# Antibody Fv variants against sirohydrochlorin cobaltochelatase

Target, from Saccharolobus islandicus: MLGVLLVLHGSKIPEWKDVGIKYAEYLSRYFNLVEFGFLEFNKPTLSEALSNLLAKGANKIVVVPLLFATGTHFKRDIPRLLGIDGDEKKIQYMGKEIEIIIADPLGFDEKIGEVLVKRVNETYNKNY

Starting Fv: VH: QVQLVQSGAEVKKPGASVKVSCKASGYTISDYAMHWVRQAPGQGLEWMGRIQVVIGQKKYAPRLQDRVTMTRDTSTSTVYMELSSLRSEDTAVYYCAREELTGILYWGQGTTVTVSS VL: DVVMTQSPLSLPVTLGQPASISCKSSQSVVDSNGDNFLNWFQQRPGQSPRRLIYWASDRDSGVPDRFSGSGSGTDFTLKISRVEAEDVGVYYCMQDLKSPYTFGQGTRLEIK

This is the structural model for those sequences.
């Protein structure tokens, strides 16, 4: 059963958490099991979110970073926070064997570019 | 600023157990692991295992997995390492070491454990 | 287990001269992304270890730029361009790709 783990950076500013929750709700329209977790500052942590997915019956996990790009450092850090060594894809977690794959960060995507264009146009029209 | 403060030195007899504590402060909410590394007198460093601080997930070095237990108390931000069935070759300085984004980065001051008859 | 082999084990150096420490692993410590899971630690006399280098070549904040790491795969080097008195201690390489994490034997750097 597929579980989706949305990764959020976290922030001391409450608005960031609210944005992340909205993206998790969006993903829930397409996937049955969706949890989110934070790299720092906020609960739940990544490992808590993973544990919640497993409790709901997930045994195949796709980890999706809601992050623009942090290079190779970011991809290594998510495995550490999940307790995954190196390139492990099949791990024992809380007495269960699970498969876990980490997706790339957002990077460049034309859909993101469309949002940027929209923001420019909206701001220009409001002020000029 | 991250700080790791370990419990004091211990003297034990062969066959006993020892439990070393490591109290952490000054880091953000995250589930990076706490590692334990030991160093026998005049010798190198040996990784013993790790525990995810929040969830309690563990990995032990295979050579020690029958004798080592790692636990944590999230309410006090403290991690424990217990080594049972002590032998003279377990005489060492025991370090806790906290990982961050790039791996093991912060180290405790070390706890000397002496096992002698 | 991944065996880490350092050379030399003892390294007497004249102040101001360069020093070089080799570390070789019995297996590749490179992940599928091409990152080298190789770290260098310094342990000054009577102190806890301190990380100098992670990912084979990235220097930690506060580490002097006279320290540099290089290498890939199974063959790694730590260099000190000009040894200072404060550099006395034992240097360890460590791999953290595969559990159990393993250290080299250590290289004792001394001023001659």
């Amino acid at each position: 059963m597929l579980g989706v783990l949305l990764v959020l950076h976290g922030s001391k500013i409450p608005e960031w958490k609210d944005v992340g929750i909205k993206y998790a709700e969006y993903l829930s329209r397409y996937f049955n099991l969706v949890e989110f977790g934070f790299l720092e500052f906020n609960k739940p942590t990544l490992s808590e979110a993973l544990s919640n997915l497993l409790a709901k019956g997930a045994n195949k996990i796709v980890v999706v970073p809601l992050l623009f790009a942090t290079g190779t450092h970011f991809k290594r850090d998510i495995p550490r926070l999940l307790g995954i060594d190196g390139d492990e894809k099949k791990i024992q977690y809380m007495g269960k064997e699970i498969e876990i794959i980490i997706a790339d960060p957002l990077g460049f995507d034309e859909k993101i570019g469309e949002v940027l264009v929209k923001r420019v146009n909206e701001t220009y029209n409001k002020n000029y | 600023q991250v700080q790791l403060v370990q419990s004091g030195a211990e003297v034990k007899k062969p066959g006993a157990s020892v439990k070393v504590s490591c109290k952490a402060s000054g880091y953000t909410i995250s589930d990076y692991a706490m590692h334990w590394v030991r160093q026998a007198p005049g010798q190198g460093l040996e990784w013993m295992g790790r525990i995810q601080v929040v969830i309690g997930q563990k990995k032990y070095a295979p050579r020690l997995q029958d004798r080592v237990t790692m636990t944590r108390d999230t309410s006090t931000s403290t991690v424990y390492m217990e080594l049972s069935s002590l032998r003279s070759e377990d005489t060492a300085v025991y370090y806790c070491a906290r990982e961050e984004l790039t791996g093991i980065l912060y180290w405790g001051q070390g706890t000397t454990v002496t096992v002698s008859s | 287990d991944v065996v880490m082999t350092q050379s030399p084990l003892s390294l007497p150096v004249t102040l101001g001269q360069p020093a070089s420490i080799s570390c070789k692993s019995s297996q590749s410590v490179v992940d599928s992304n091409g990152d080298n899971f190789l770290n260098w630690f310094q342990q000054r006399p009577g102190q806890s270890p301190r990380r100098l280098i992670y990912w084979a070549s990235d220097r930690d904040s506060g580490v002097p730029d006279r320290f540099s790491g290089s290498g890939s795969g199974t063959d790694f080097t730590l260099k000190i361009s000009r040894v200072e008195a404060e550099d006395v201690g034992v240097y360890y390489c460590m791999q953290d790709l595969k559990s159990p994490y393993t250290f080299g034997q250590g290289t004792r750097l001394e001023i001659k």

The site on the cobaltochelatase includes two helical stretches, around S47 and R76–L82, an acidic loop at G83–E88, and a strand at I91–Y93. Antibody residues carry H: (heavy) or L: (light) and are numbered sequentially along each chain; target residues have no prefix. Nothing here has been made or tested: structures and binding effects are all predictions. Each mutant is built on and compared with the reference, the best design so far.

## L:N33S and L:Y101W

This variant is predicted to bind far less strongly. In the reference, L:N33 rests against K75 and L:Y101 hydrogen-bonds to D85. The mutant cannot be placed reliably on the target, so contacts cannot explain the drop. Neither substitution is kept.

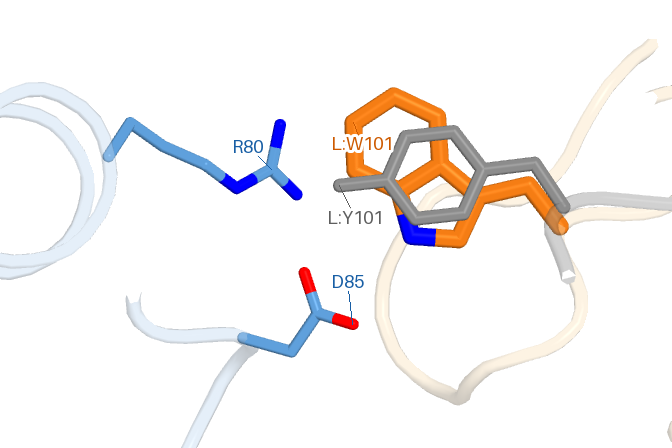
L:Y101W with R80 and D85, showing the old side chain in gray, the new in orange and target residues in blue. Dashes in these pictures mark polar contacts in a single prediction; the text counts only contacts that most of the models share.

## L:N33S and L:L97Y

Predicted binding with this pair improves. The shorter L:S33 largely withdraws from K75. Where L:L97 only grazes the acidic loop, tyrosine lies against G86, makes a backbone-to-backbone hydrogen bond with it, and also bonds to D87. This closer fit plausibly drives the gain, though the substitutions are not separated. Both enter the reference.

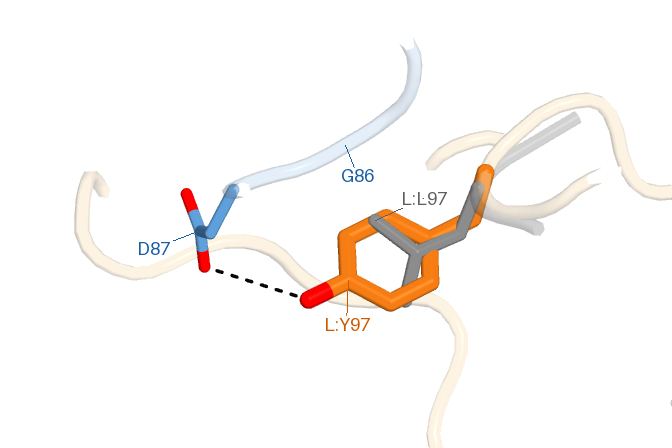
L:L97Y beside G86 and D87.

## H:Q57M and L:D31H

In the model, these substitutions appear to boost binding. H:M57 trades glutamine's hydrogen bonds to the Q92 and M94 backbone for nonpolar contact with I91, while staying against Y93. L:D31 holds a negative charge near D87; histidine removes that likely repulsion, hydrogen-bonds to D87 and the G86 backbone, and touches R76. Either change could help, and both are kept.

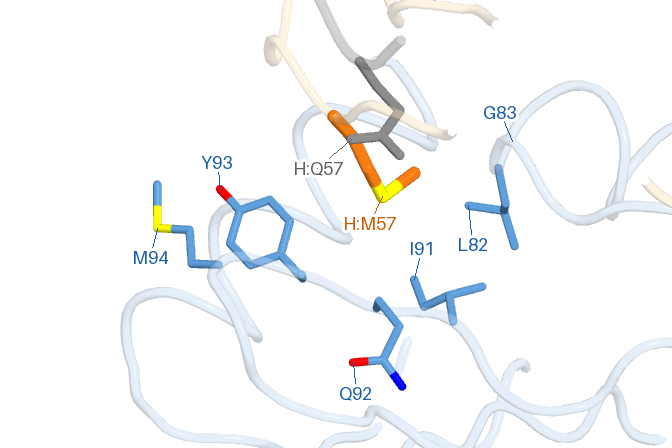
H:Q57M beside I91, Q92, Y93 and M94.

## H:A33Q and L:Y101W

This variant is expected to bind about as strongly as the reference. H:A33 has no stable contact, and glutamine only brushes R80, L81 and G83. L:W101 loses tyrosine's hydrogen bond to D85, perhaps offset by new heavy-chain bonds to T45, L46 and S47. The reference stands.

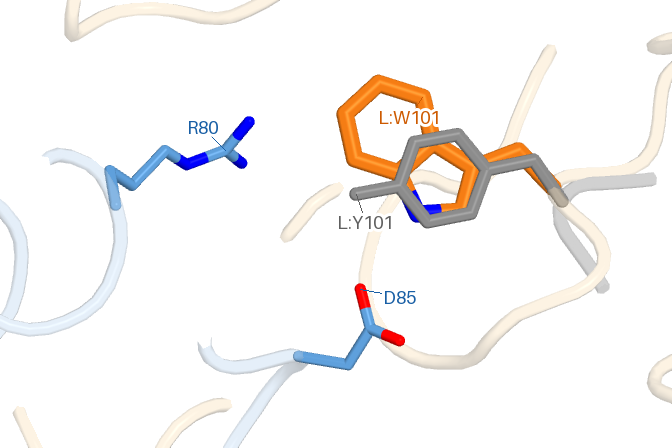
L:Y101W near R80 and D85.

## H:Q52N and L:Y101W

Binding with this pair is predicted to improve. H:Q52 only skims L81 and G83, whereas the shorter asparagine hydrogen-bonds to S47. Here tryptophan, whose ring NH is a donor, preserves the bond to D85. Elsewhere, H:E99 gains a salt bridge to R80. The shorter amide may fit better, but its effect is not isolated. Both substitutions carry forward.

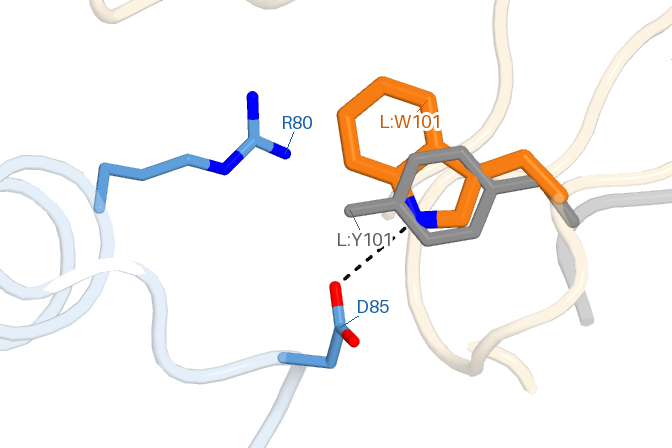
L:Y101W with R80 and D85.

## H:T102S

By the calculation, H:T102S appears to be neutral. Threonine and serine both make only marginal contact with R80, so the lost methyl group probably matters little. Threonine stays.

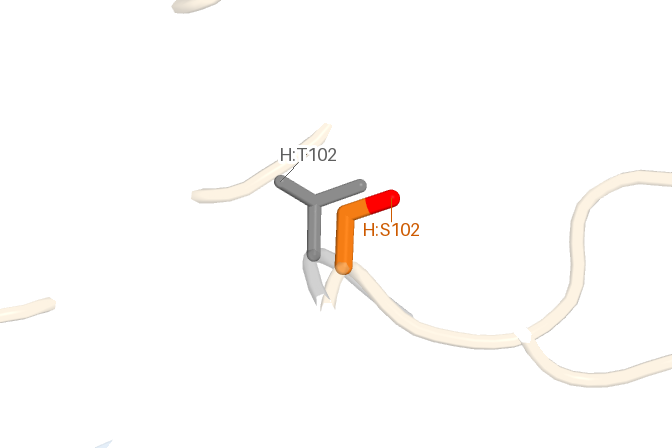
H:T102S, with no target residue near enough to draw.

## H:L101R and L:W101D

This mutant roughly matches the reference in predicted binding strength. H:L101 lies against D77 and L81; arginine forms a salt bridge with D77 but brings its positive charge near R76. Meanwhile, L:D101 gives up tryptophan's bond to D85 and finds no lasting partner. Gains and losses may cancel, and neither substitution is adopted.

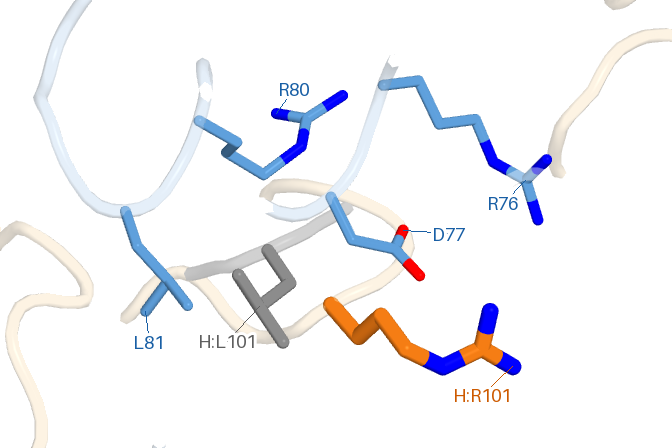
H:L101R among R76, D77, R80 and L81.

## H:E100Q and L:Y97L

Modelled binding with this pair worsens sharply. H:E100 and its glutamine replacement both hardly reach R80. Returning L:Y97 to leucine removes the hydrogen bonds and close packing with G86 and D87. That loss is the likelier cause, although removing the heavy-chain charge may contribute. The reference is unchanged.

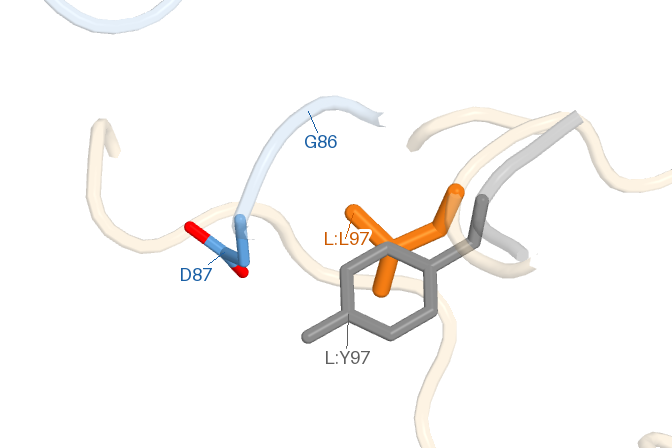
L:Y97L beside G86 and D87.

## H:R50H

In the prediction, H:R50H appears to compromise binding. Arginine hydrogen-bonds to the G83 backbone and forms a salt bridge with D85. Histidine, shorter and mostly uncharged, only grazes D85, suggesting that the position needs both reach and positive charge. Arginine is retained.

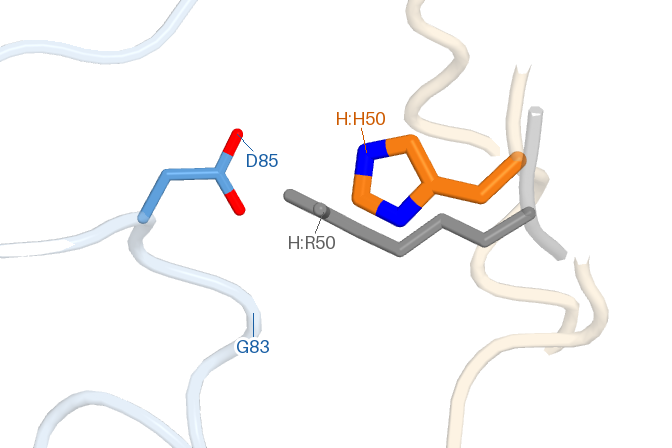
H:R50H near G83 and D85.

## H:A33Q

The H:A33Q variant is predicted to bind more strongly. Glutamine reaches a surface that alanine cannot, hydrogen-bonding to the L81 backbone and resting on G83, while H:D31 gains contacts with L46 and L81. The same substitution makes little contact when tried alongside H:Q52, so the smaller H:N52 may leave it room to settle. It joins the reference.

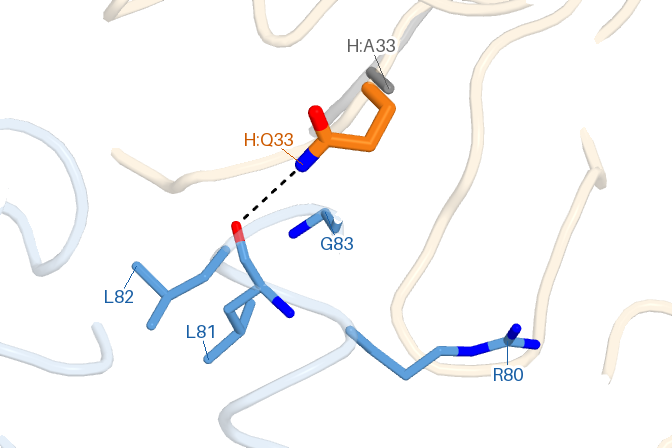
H:A33Q beside R80, L81, L82 and G83.

## L:W55D

Computed binding with L:W55D worsens. Tryptophan lies against R76, whereas aspartate forms a salt bridge with it and a hydrogen bond to H73. These polar contacts may not repay the loss of a broad aromatic face and the cost of stripping water from a charge. H:Q33 also shifts its bond from the L81 backbone to that of R80. Tryptophan stays.

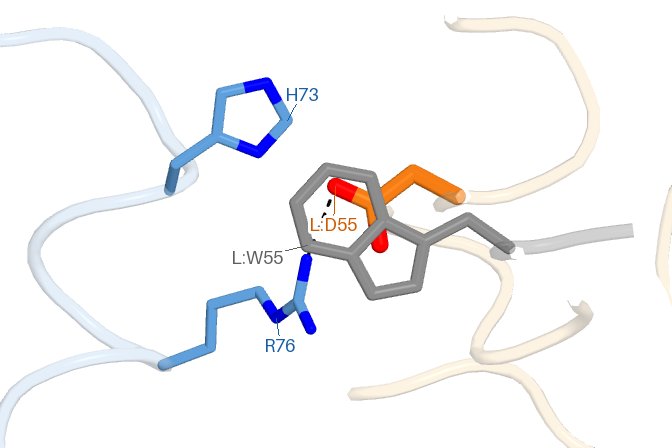
L:W55D with H73 and R76.

## L:F37Q

According to the model, L:F37Q appears to weaken binding. Phenylalanine contacts both R76 and R80, while glutamine keeps only R76. H:Q33 also loses its hold on L81 and G83. A flat ring seems to suit the two arginines better than a flexible amide, and the reference keeps it.

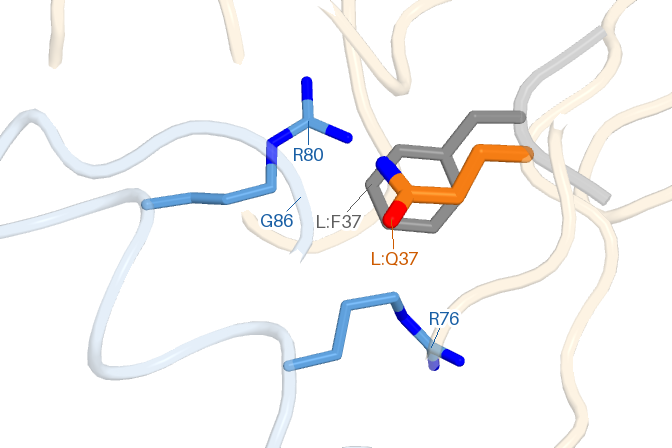
L:F37Q near R76, R80 and G86.

## H:R50M and L:F37W

This variant is predicted to bind much less strongly. Methionine touches G83 but makes neither arginine's hydrogen bond there nor its salt bridge to D85. L:W37 retains phenylalanine's contacts with R76 and R80 and adds G86. Given the H:R50H result, losing arginine is the likely problem, though the larger ring could also carry a cost. Both substitutions are dropped.

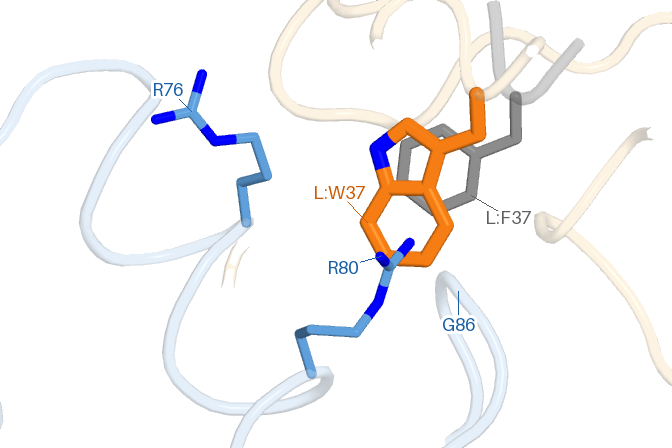
L:F37W near R76, R80 and G86.

## H:Q33H and H:I55L

Binding with this pair is expected to worsen. H:H33 sits against L82 and G83 but lacks glutamine's bond to the L81 backbone. H:L55 still contacts S47, S51 and Y93, yet its backbone no longer hydrogen-bonds to Y93. The L:W101 bond to D85 also disappears. Any of these losses could matter, and the reference stands.

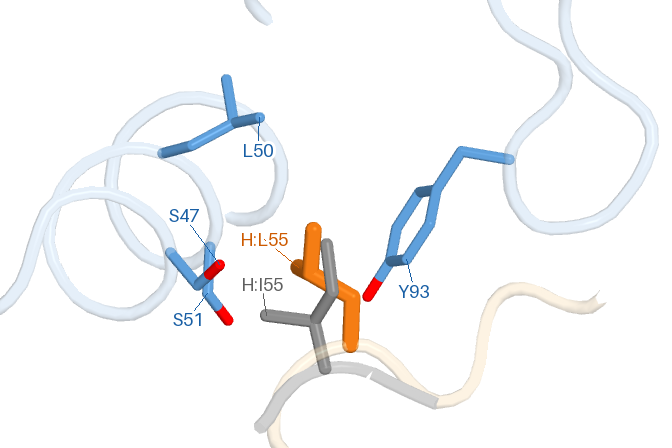
H:I55L among S47, L50, S51 and Y93.

## H:D31F and L:D35E

As computed, these substitutions appear to compromise binding. H:D31 hydrogen-bonds to T45, S47 and the backbone of L46 and S47; phenylalanine replaces that network with packing against F38, L39, T45, L46 and L81. L:E35 keeps aspartate's salt bridge to R76, so the lost network is the more plausible cause. Neither substitution is kept.

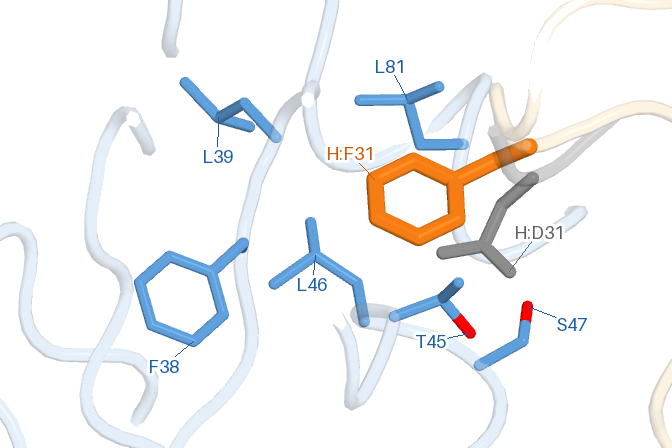
H:D31F among F38, L39, T45, L46, S47 and L81.

## The final design

Best design overall: VH: QVQLVQSGAEVKKPGASVKVSCKASGYTISDYQMHWVRQAPGQGLEWMGRINVVIGMKKYAPRLQDRVTMTRDTSTSTVYMELSSLRSEDTAVYYCAREELTGILYWGQGTTVTVSS VL: DVVMTQSPLSLPVTLGQPASISCKSSQSVVHSSGDNFLNWFQQRPGQSPRRLIYWASDRDSGVPDRFSGSGSGTDFTLKISRVEAEDVGVYYCMQDYKSPWTFGQGTRLEIK

It carries H:A33Q, H:Q52N, H:Q57M, L:D31H, L:N33S, L:L97Y and L:Y101W. Its predicted binding is far better than that of the starting Fv, with moderate confidence in the modelled interface.

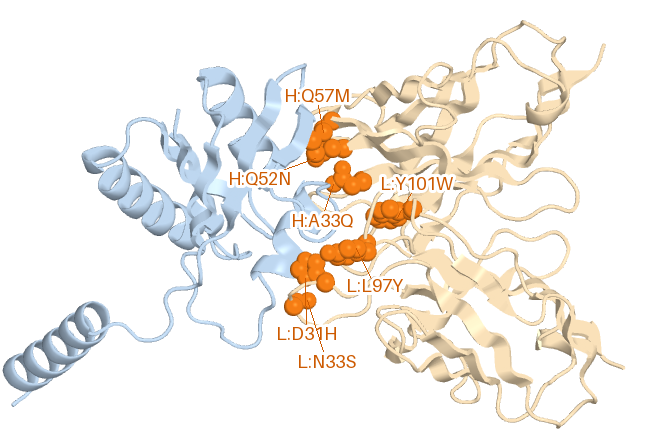
The final complex, with the target pale blue, the binder pale orange and side chains that differ from the start as orange spheres.

## What the target wants from a binder

Along the acidic loop, the predictions favor positive charge and hydrogen-bond donors: a long, charged H:R50 for G83 and D85, with L:H31 and L:Y97 for G86 and D87. At R76 and R80 they favor aromatic packing from L:F37 and L:W55, alongside salt bridges from L:D35, L:D96 and H:E99.

Around S47 and L81, they favor polar side chains of suitable length, namely H:D31, H:N52 and H:Q33, while nonpolar H:I55 and H:M57 cover the strand at Y93. Single substitutions support H:Q33, H:R50, L:F37 and L:W55; the other preferences rest on paired changes or contacts alone.

The predictions argue against removing the arginine at H:R50, placing an acid next to D87, exchanging the rings on R76 for smaller polar groups, or trading the hydrogen bonds of H:D31 and L:Y97 for purely hydrophobic side chains.